Target: bacterial glutamine cyclotransferase, in a sequence that may cover one domain of it: MLMPSVASTQARPATAASTAARAPMAGVTVVARYPHDATAFTEGLIWHDGALYESVGREGQSDVRRVRLADGKVERRGTIPPAQFGEGLAAWRNELISLTWHDGIAHRWNAKTLKRHGQSRFVSEGWGLTSDGHALIQSDGTATLRFLDPMTLKVRRQVSVTLNGRPLDQINELEWVDGAILANVWHQPFLVRIDPASGRVTRIIDLRPLVAEIGARDPEAVANGIAYDAAKKRLFVTGKLWPTVFEIRLNDR
Starting design, a nanobody numbered sequentially from its first residue: EVQLVESGGGLVQTGGSLRLSCTASGSISKLRMMGWYRQVPGTQYELVAGIFSSGRLYYEDSVKGRFTISRDNAKNTLYLQMNSLKPEDTGMYYCAGFRSRHRPSSWGQGTQVTVSS

The predicted pose of the binder on its target:
């Protein structure tokens, strides 16, 4: 892959940047803090059927786990082949589906037992995964989000994520929240809210106070992981190697 | 594995400028991200400025408008132009390069920036 050449000073495209609508920023209010396994390299987080589930990465350490919210206890876990790196996680009916980083394999799990019972192939890298109830939605670290057939993982459509008129890459963990996509951006302390039809970022959500509270010494301990309990309207966020899952409320009035 | 060496730190008065350089032992054009991190005594590392392979830039709010990150692929060098320096900018500055999402990052040894009142 060819990297774009960057001049010694970044010249801003005057017409595109200056005329695009600016996505507003919102803060968050911490509603509660819950313990999190500080050794978990969080790559996916979902609330499904009354419980928190997490996909944990790193070769030899990857698993999908059911986590008790109150104390962070791992109640059940299932592993993947040790050479693979676990990534995004979504629920589809009675299954969980988890991606792998660069093997092109998604694992299919019985959600109740966490037993793997199949696999599917998908295109590109596996970063984040979520579901809008009709398709699975995949990120791969570029600006592209792919809407996948939940059974075959074939691409039905895709959108390019844009922020203020420019492509926004490094789209990481994903979560479907009330008709929109919330996403982590790799190595940035923000979430973005994305319109699923257009790919336009409609809101930036400021996680800097949470990142500062965590105070991670490991630069790999980035914010990553979003779960939404739609029944109770509870939004949870965490990060790789973070000792805390935060329940938050978005301050977007 | 790319080796990174920082230079350009030093002592400067409030309002002054410094230009940090980070020279790589190999090609930086294949790095997914490069950035400047700082550690202020008694605090954690923070990403001050970053360049992604797409050409997209990131700046921490406290330095936006004062610092400019750039790279020269022909010289395998990353730069940080630091203007209007404040005592709060004092710290050890590290250059880091990330080849891929989950492979080990490359880090320099650091260069000290001290801003006096």

Every structure described here, and every verdict of better, worse or unchanged, is a computational estimate and not a laboratory measurement.

Start in the nanobody's CDR2, where Ser54 is a small polar residue. What happens if it becomes asparagine, S54N? The candidate is predicted to bind worse, so the starting design remains the working design. Ser54 hydrogen-bonds to the target's Asp169, while the model cannot place Asn54 reliably. Asparagine is also polar, so lost polarity is not the obvious culprit; its larger size may simply suit this spot less well.

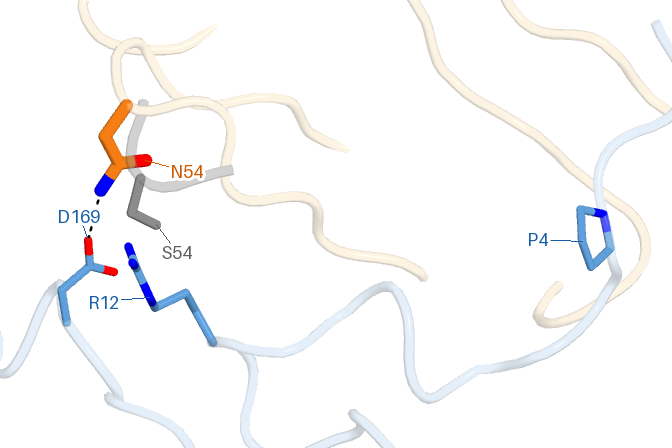
Close-up of S54N, with the old side chain in gray, the new one in orange, and the target's Pro4, Arg12 and Asp169 in blue. Throughout, dashed lines are the polar contacts of just the one model drawn; the text goes by what most predictions agree on, which may be fewer bonds.

Further along CDR2 is Tyr58, a large aromatic residue with a hydroxyl group. Would isoleucine serve as well there, Y58I? The calculation favors this candidate, and it becomes the working design. Before the change, Tyr58 packs against the target's Gln188; afterwards, Ile58 packs against the same residue. The listed contacts therefore do not explain the gain. They show only that a smaller, purely hydrocarbon side chain can keep this contact without the ring or the hydroxyl.

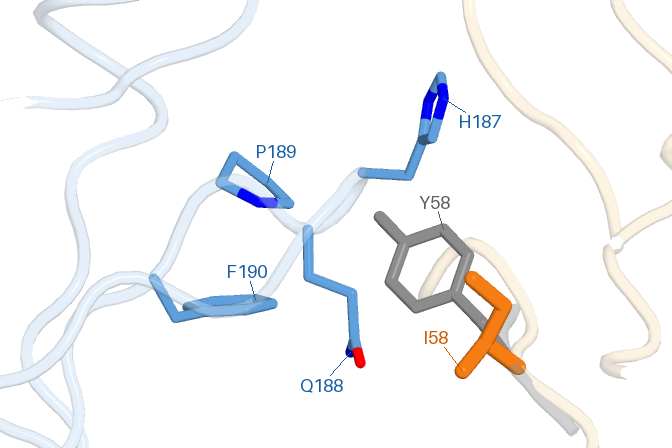
Close-up of Y58I, with the target's His187, Gln188, Pro189 and Phe190.

Next door is Tyr59. If Y59F removes its hydroxyl but keeps its ring, does the prediction move? Hardly: the substitution is predicted to be neutral, and the working design is unchanged. Neither Tyr59 nor Phe59 has a steady contact with the target, which fits the flat result. Binder Phe52 does gain packing against the target's Trp186, but that addition brings no clear overall benefit.

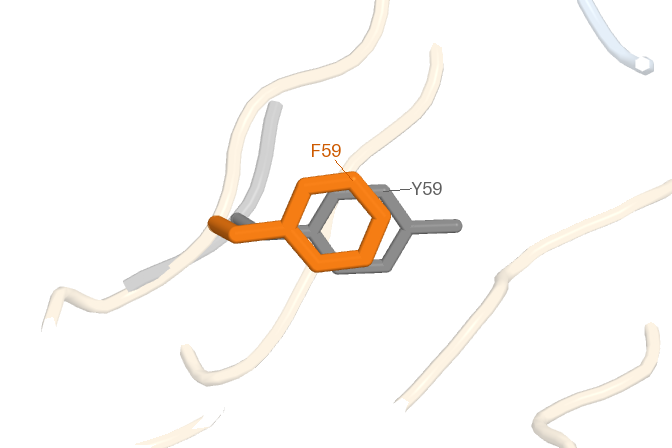
Close-up of Y59F, where no target residue is close enough to be drawn.

Suppose Y59F is combined with a trim at another CDR2 position, L57V, which shortens one hydrophobic side chain to another. Does the pair achieve more? This candidate also comes out about level with the working design, which stays in place. Positions 57 and 59 lack steady target contacts both before and after. Elsewhere, binder Phe98 gains packing on the target's Pro219, while binder Arg32 loses its packing on Trp127. A likely reading is that conservative changes away from the target have little direct leverage.

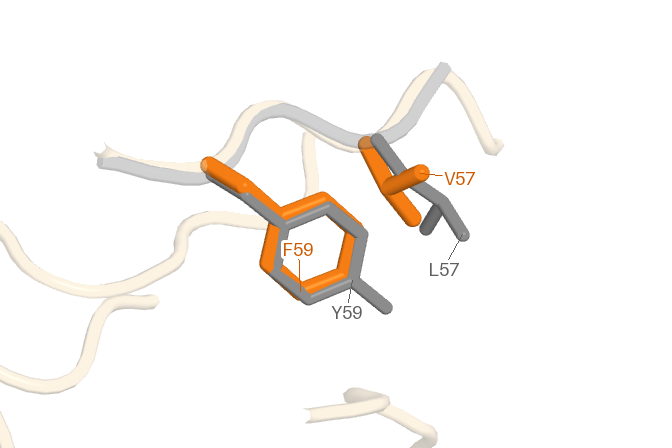
Close-up of L57V and Y59F, where no target residue is close enough to be drawn.

Now turn to CDR3, which carries two arginines at 101 and 103. What if both charges go at once, through R101G and R103L? The pair is predicted to be beneficial and is carried forward. That is surprising, because Arg101 had salt bridges to the target's Glu43 and Glu87, a hydrogen bond to Asn172, and packing on Trp101, Trp127 and Trp186. Arg103 had a salt bridge to Glu59 and packed on Trp101. The replacements make only slight contacts: Gly101 with Phe85 and Leu103 with Glu220. However, the modelled pose shifts, and binder Met33, Tyr37 and Phe98 gain packing on Trp186 or Pro219. That new packing may offset the lost charge pairs, but the two substitutions cannot be credited separately.

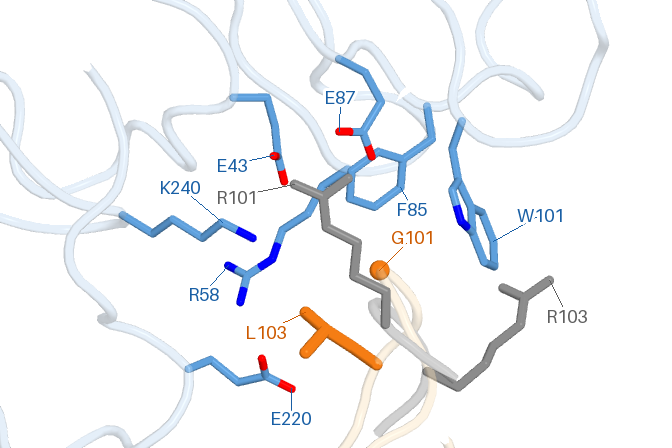
Close-up of R101G and R103L, with the target's Glu43, Arg58, Phe85, Glu87, Trp101, Glu220 and Lys240.

Phe98, also in CDR3, now packs against the target's Trp186, His187, Pro219 and Glu220. Can it take a hydroxyl while a nearby serine becomes a long, charged arginine, in the double change F98Y and S105R? The calculation strongly disfavors this candidate, and the working design stands. Neither Tyr98 nor Arg105 is placed with confidence; the old Ser105 had only brushed Glu220. Added polarity and charge may upset a largely hydrophobic contact, though this pair cannot show which substitution does the harm.

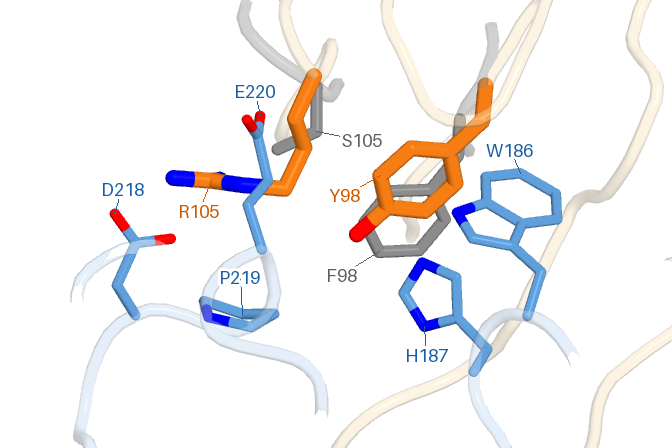
Close-up of F98Y and S105R, with the target's Trp186, His187, Asp218, Pro219 and Glu220.

With glycine at 101, its neighbor Ser100 is a short polar residue. Could a long, positively charged lysine do more there, S100K? Yes, by this estimate: the candidate is predicted to bind better and becomes the working design. Ser100 packs only on the target's Trp101. Lys100 forms salt bridges with Glu43 and Glu87 and packs on Trp101 and Trp127, despite lying near the like-charged Lys240. The pose moves again, and binder Trp107 gains a hydrogen bond to the backbone of Arg217. The simplest inference is that a positive charge suits the acidic pair left without a partner when Arg101 was removed.

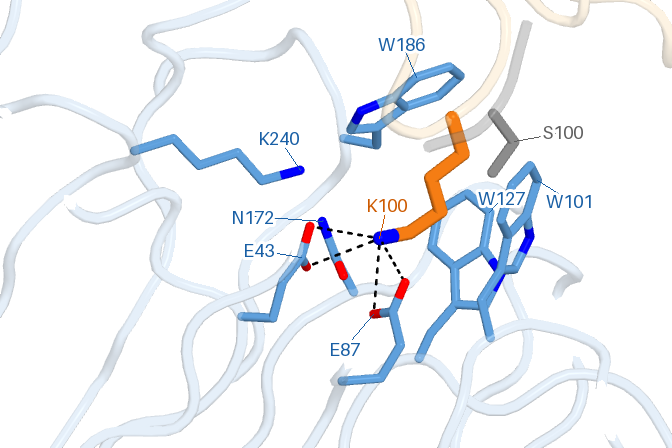
Close-up of S100K, with the target's Glu43, Glu87, Trp101, Trp127, Asn172, Trp186 and Lys240.

Back in CDR2, what if the aromatic Phe52 is exchanged for arginine, F52R? This candidate is predicted to bind far worse and is not carried forward. Phe52 packs on the target's Gln170, whereas Arg52 has no dependable modelled position. Replacing a hydrophobic ring with a charged, flexible chain plausibly costs that packing, although one listed contact seems a thin explanation for so large a drop.

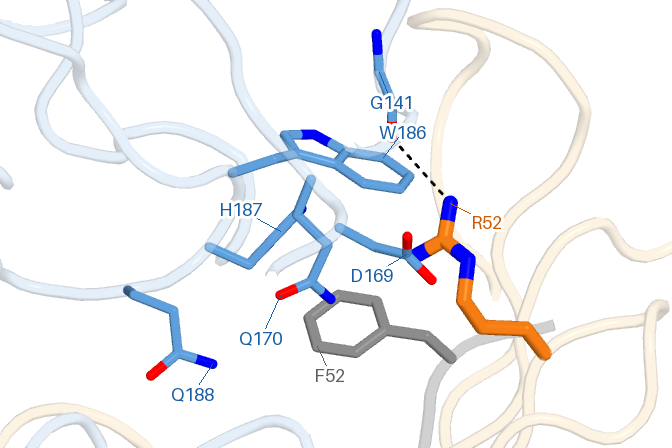
Close-up of F52R, with the target's Gly141, Asp169, Gln170, Trp186, His187 and Gln188.

Return to Phe98, this time alone. If its side chain is cut back to a single methyl group, F98A, how much is lost? A great deal: the substitution is predicted to be highly deleterious, and the working design is kept. Phe98 packs on Trp186, His187, Pro219 and Glu220 of the target, and Ala98 cannot be positioned confidently. Alanine is too small to replace so broad a contact, which probably explains much of the fall. This single change shows that position 98 matters by itself, but it still does not settle how tyrosine alone would fare.

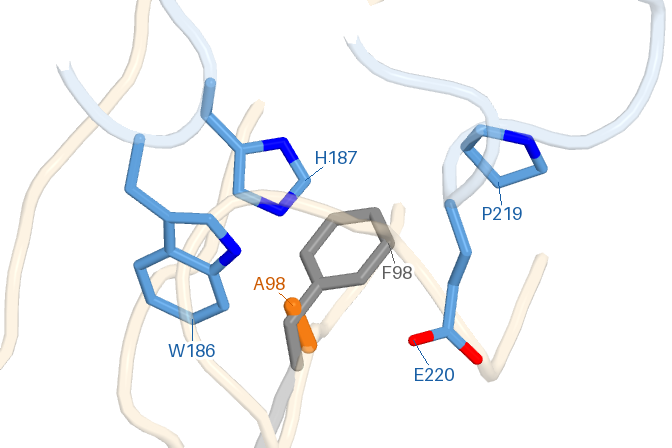
Close-up of F98A, with the variant laid onto the earlier design's pose and the target's Trp186, His187, Pro219 and Glu220 shown.

Lys100 is now in place beside Gly101. Is there room for arginine at 101 again, with a proline-to-leucine change at 104, as in G101R and P104L? The calculation favors the pair, which becomes the working design. Gly101 only grazed the target, whereas Arg101 forms salt bridges with Glu43 and Glu87, hydrogen-bonds to Asn172, and packs on Phe85, Trp101 and Trp127. Lys240 is again a nearby like charge. Binder Phe52 gains packing on His187, while binder His102 loses its hydrogen bond to Glu59 as the pose shifts. The arginine's charge and reach offer a plausible reason for the gain, but Leu104, which has no steady target contact, could still contribute indirectly.

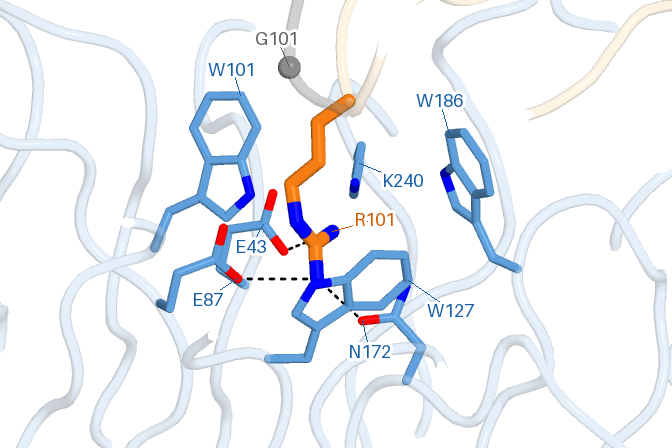
Close-up of G101R, with the target's Glu43, Glu87, Trp101, Trp127, Asn172, Trp186 and Lys240.

With Arg101 engaging the acidic pair, Lys100 is left packing only on the target's Trp101. Does the design still need that lysine, or can glycine replace it, K100G? Glycine is predicted to bind better, and this candidate becomes the working design. Gly100 makes only slight contact with Trp101 and Trp186, while binder His102 regains its hydrogen bond to Glu59. One inference is that a second long, positive side chain is surplus once arginine occupies 101. The value of lysine at 100 thus appears to depend on its neighbor.

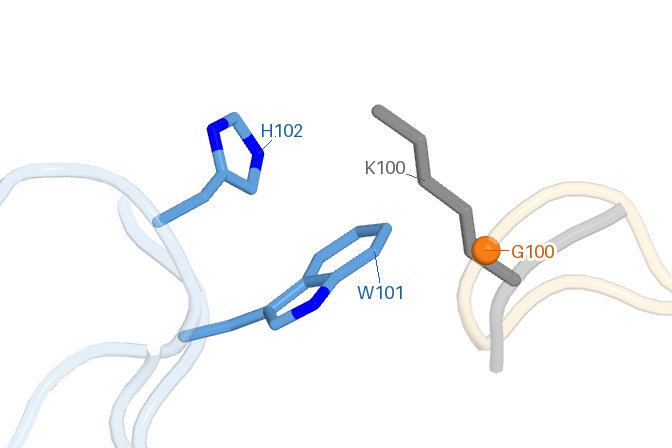
Close-up of K100G, with the target's Trp101 and His102.

How much of Arg101's role could a short, uncharged threonine fill, R101T? Not enough: the candidate is predicted to bind worse, and the working design remains. The arginine's salt bridges to Glu43 and Glu87, its hydrogen bond to Asn172 and its packing on Trp101 and Trp127 give way to faint contacts spread over several target residues. Threonine probably lacks the charge and the reach for this pocket in the present design.

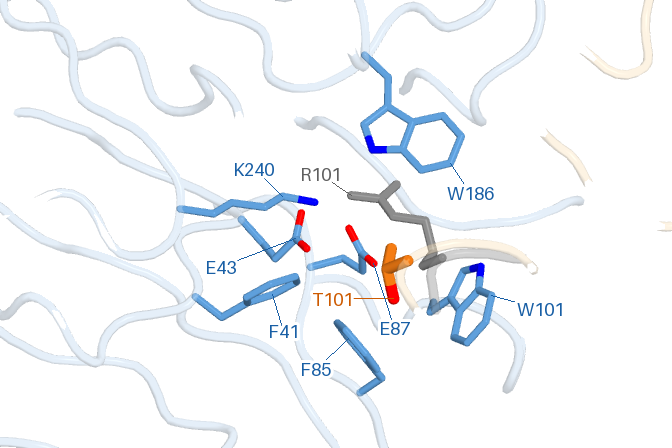
Close-up of R101T, with the target's Phe41, Glu43, Phe85, Glu87, Trp101, Trp186 and Lys240.

Binder His102 hydrogen-bonds to the target's Glu59 and packs on Phe85 and Trp101. What does losing that ring cost in H102T? Very little, it seems: the substitution is predicted to be neutral, so the working design does not change. Thr102 merely skims Phe85, Trp101 and Glu220, though binder Phe52 gains packing on Trp186. Either the histidine's contacts contribute little overall or the added packing makes up for them.

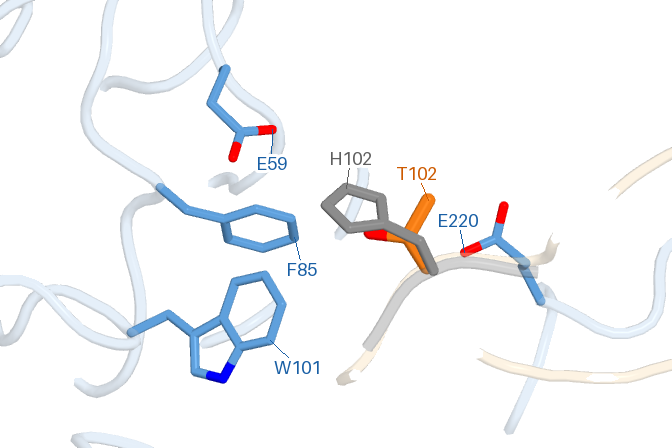
Close-up of H102T, with the target's Glu59, Phe85, Trp101 and Glu220.

If threonine is a poor stand-in for Arg101, what about an aromatic residue that can also hydrogen-bond, R101H? This candidate is predicted to be on a par with the working design, which stays as it is. His101 gives up the salt bridges and the Asn172 contact, yet packs on the target's Phe85, Trp101 and Trp127 and hydrogen-bonds to Glu87. Aromatic packing plus one polar contact may compensate for what is lost, something threonine's small side chain does not manage.

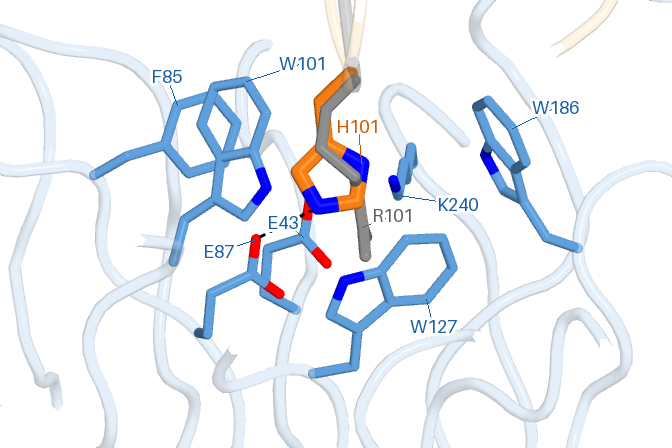
Close-up of R101H, with the target's Glu43, Phe85, Glu87, Trp101, Trp127, Trp186 and Lys240.

In CDR2, Arg56 could become lysine, keeping its positive charge, while Gly100 in CDR3 gains a methyl group: R56K with G100A. Is that a gentle pair? Far from it: the calculation strongly disfavors the candidate, and the working design is retained. Arg56 has a salt bridge to the target's Asp169, a hydrogen bond to that residue's backbone and another to Gln188; Lys56 makes only loose contacts. Ala100 packs on Trp101, but binder Phe52 loses His187 and binder His102 loses Glu59. Lysine's single charged amine may not replace arginine's wider hydrogen-bonding group, though the blame cannot be divided between the two substitutions.

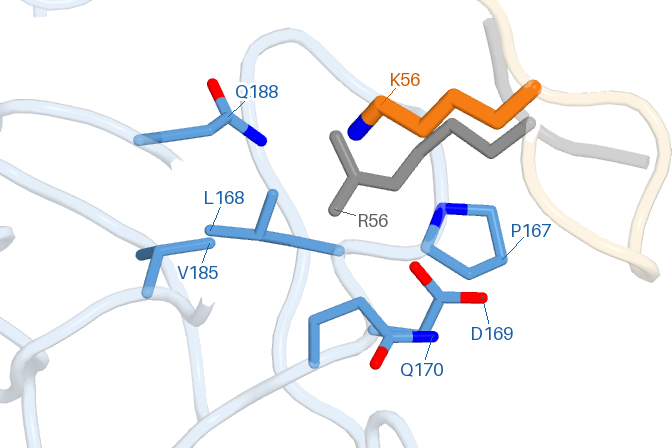
Close-up of R56K, with the target's Pro167, Leu168, Asp169, Gln170, Val185 and Gln188.

What if Gly100 alone becomes a much larger hydrophobic residue, G100L? It is predicted to bind worse, and the working design holds. Leu100 does pack on the target's Trp101, and the backbone of binder Leu103 gains a hydrogen bond to Glu220. Against that, binder Arg32 loses its packing on Trp127 and binder His102 its hydrogen bond to Glu59. The added bulk may disturb neighboring contacts more than its own packing repays.

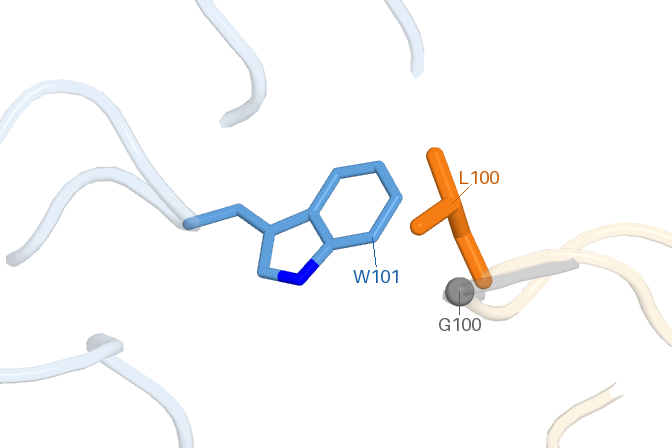
Close-up of G100L, with the target's Trp101.

The overall best is therefore the candidate that introduced K100G, predicted to bind far better than the starting design. It differs from the start by Y58I, S100G, R103L and P104L, with arginine back at 101: EVQLVESGGGLVQTGGSLRLSCTASGSISKLRMMGWYRQVPGTQYELVAGIFSSGRLIYEDSVKGRFTISRDNAKNTLYLQMNSLKPEDTGMYYCAGFRGRHLLSSWGQGTQVTVSS

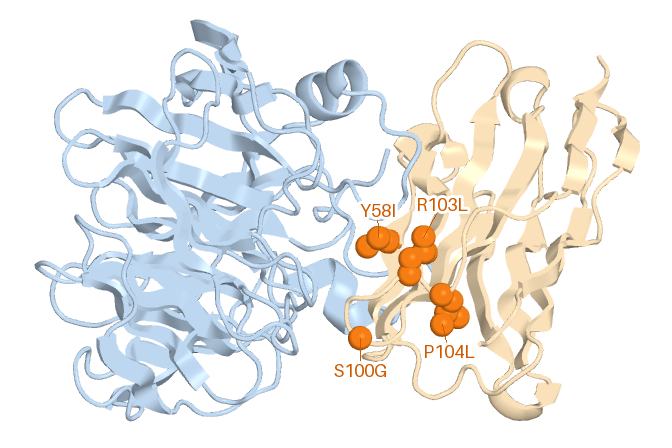
The whole final complex, with the target in pale blue, the binder in pale orange, and the side chains that differ from the start as orange spheres.

What does this target want from a binder? The predictions favor a hydrophobic, aromatic core, with phenylalanine at 98 against Trp186, His187, Pro219 and Glu220, and phenylalanine at 52 near Gln170 and His187. Avoid alanine at 98 and arginine at 52; treat tyrosine at 98 with caution, since it was tried only alongside another change.

Around that core, they favor polar and charged side chains matched to the target's acidic residues. At 101, arginine reaches Glu43 and Glu87, histidine is a credible alternative, and threonine falls short in the final setting. Glycine at 101 did accompany an earlier gain, so the need for arginine depends on the surrounding sequence. At 56, arginine engages Asp169 and Gln188, and lysine is a doubtful substitute. At 54, serine is preferred to the larger asparagine. Arg32 with Glu125 and Asp61 with Arg208 also form modelled salt bridges, but neither binder residue was varied.

Position 100 shows why context matters: lysine helps beside Gly101, yet glycine is better beside Arg101, where leucine is unfavorable. Isoleucine is favored at 58, while 102 tolerates threonine and 59 tolerates phenylalanine. Leucines at 103 and 104 belong to favored combinations, but their separate contributions remain unknown.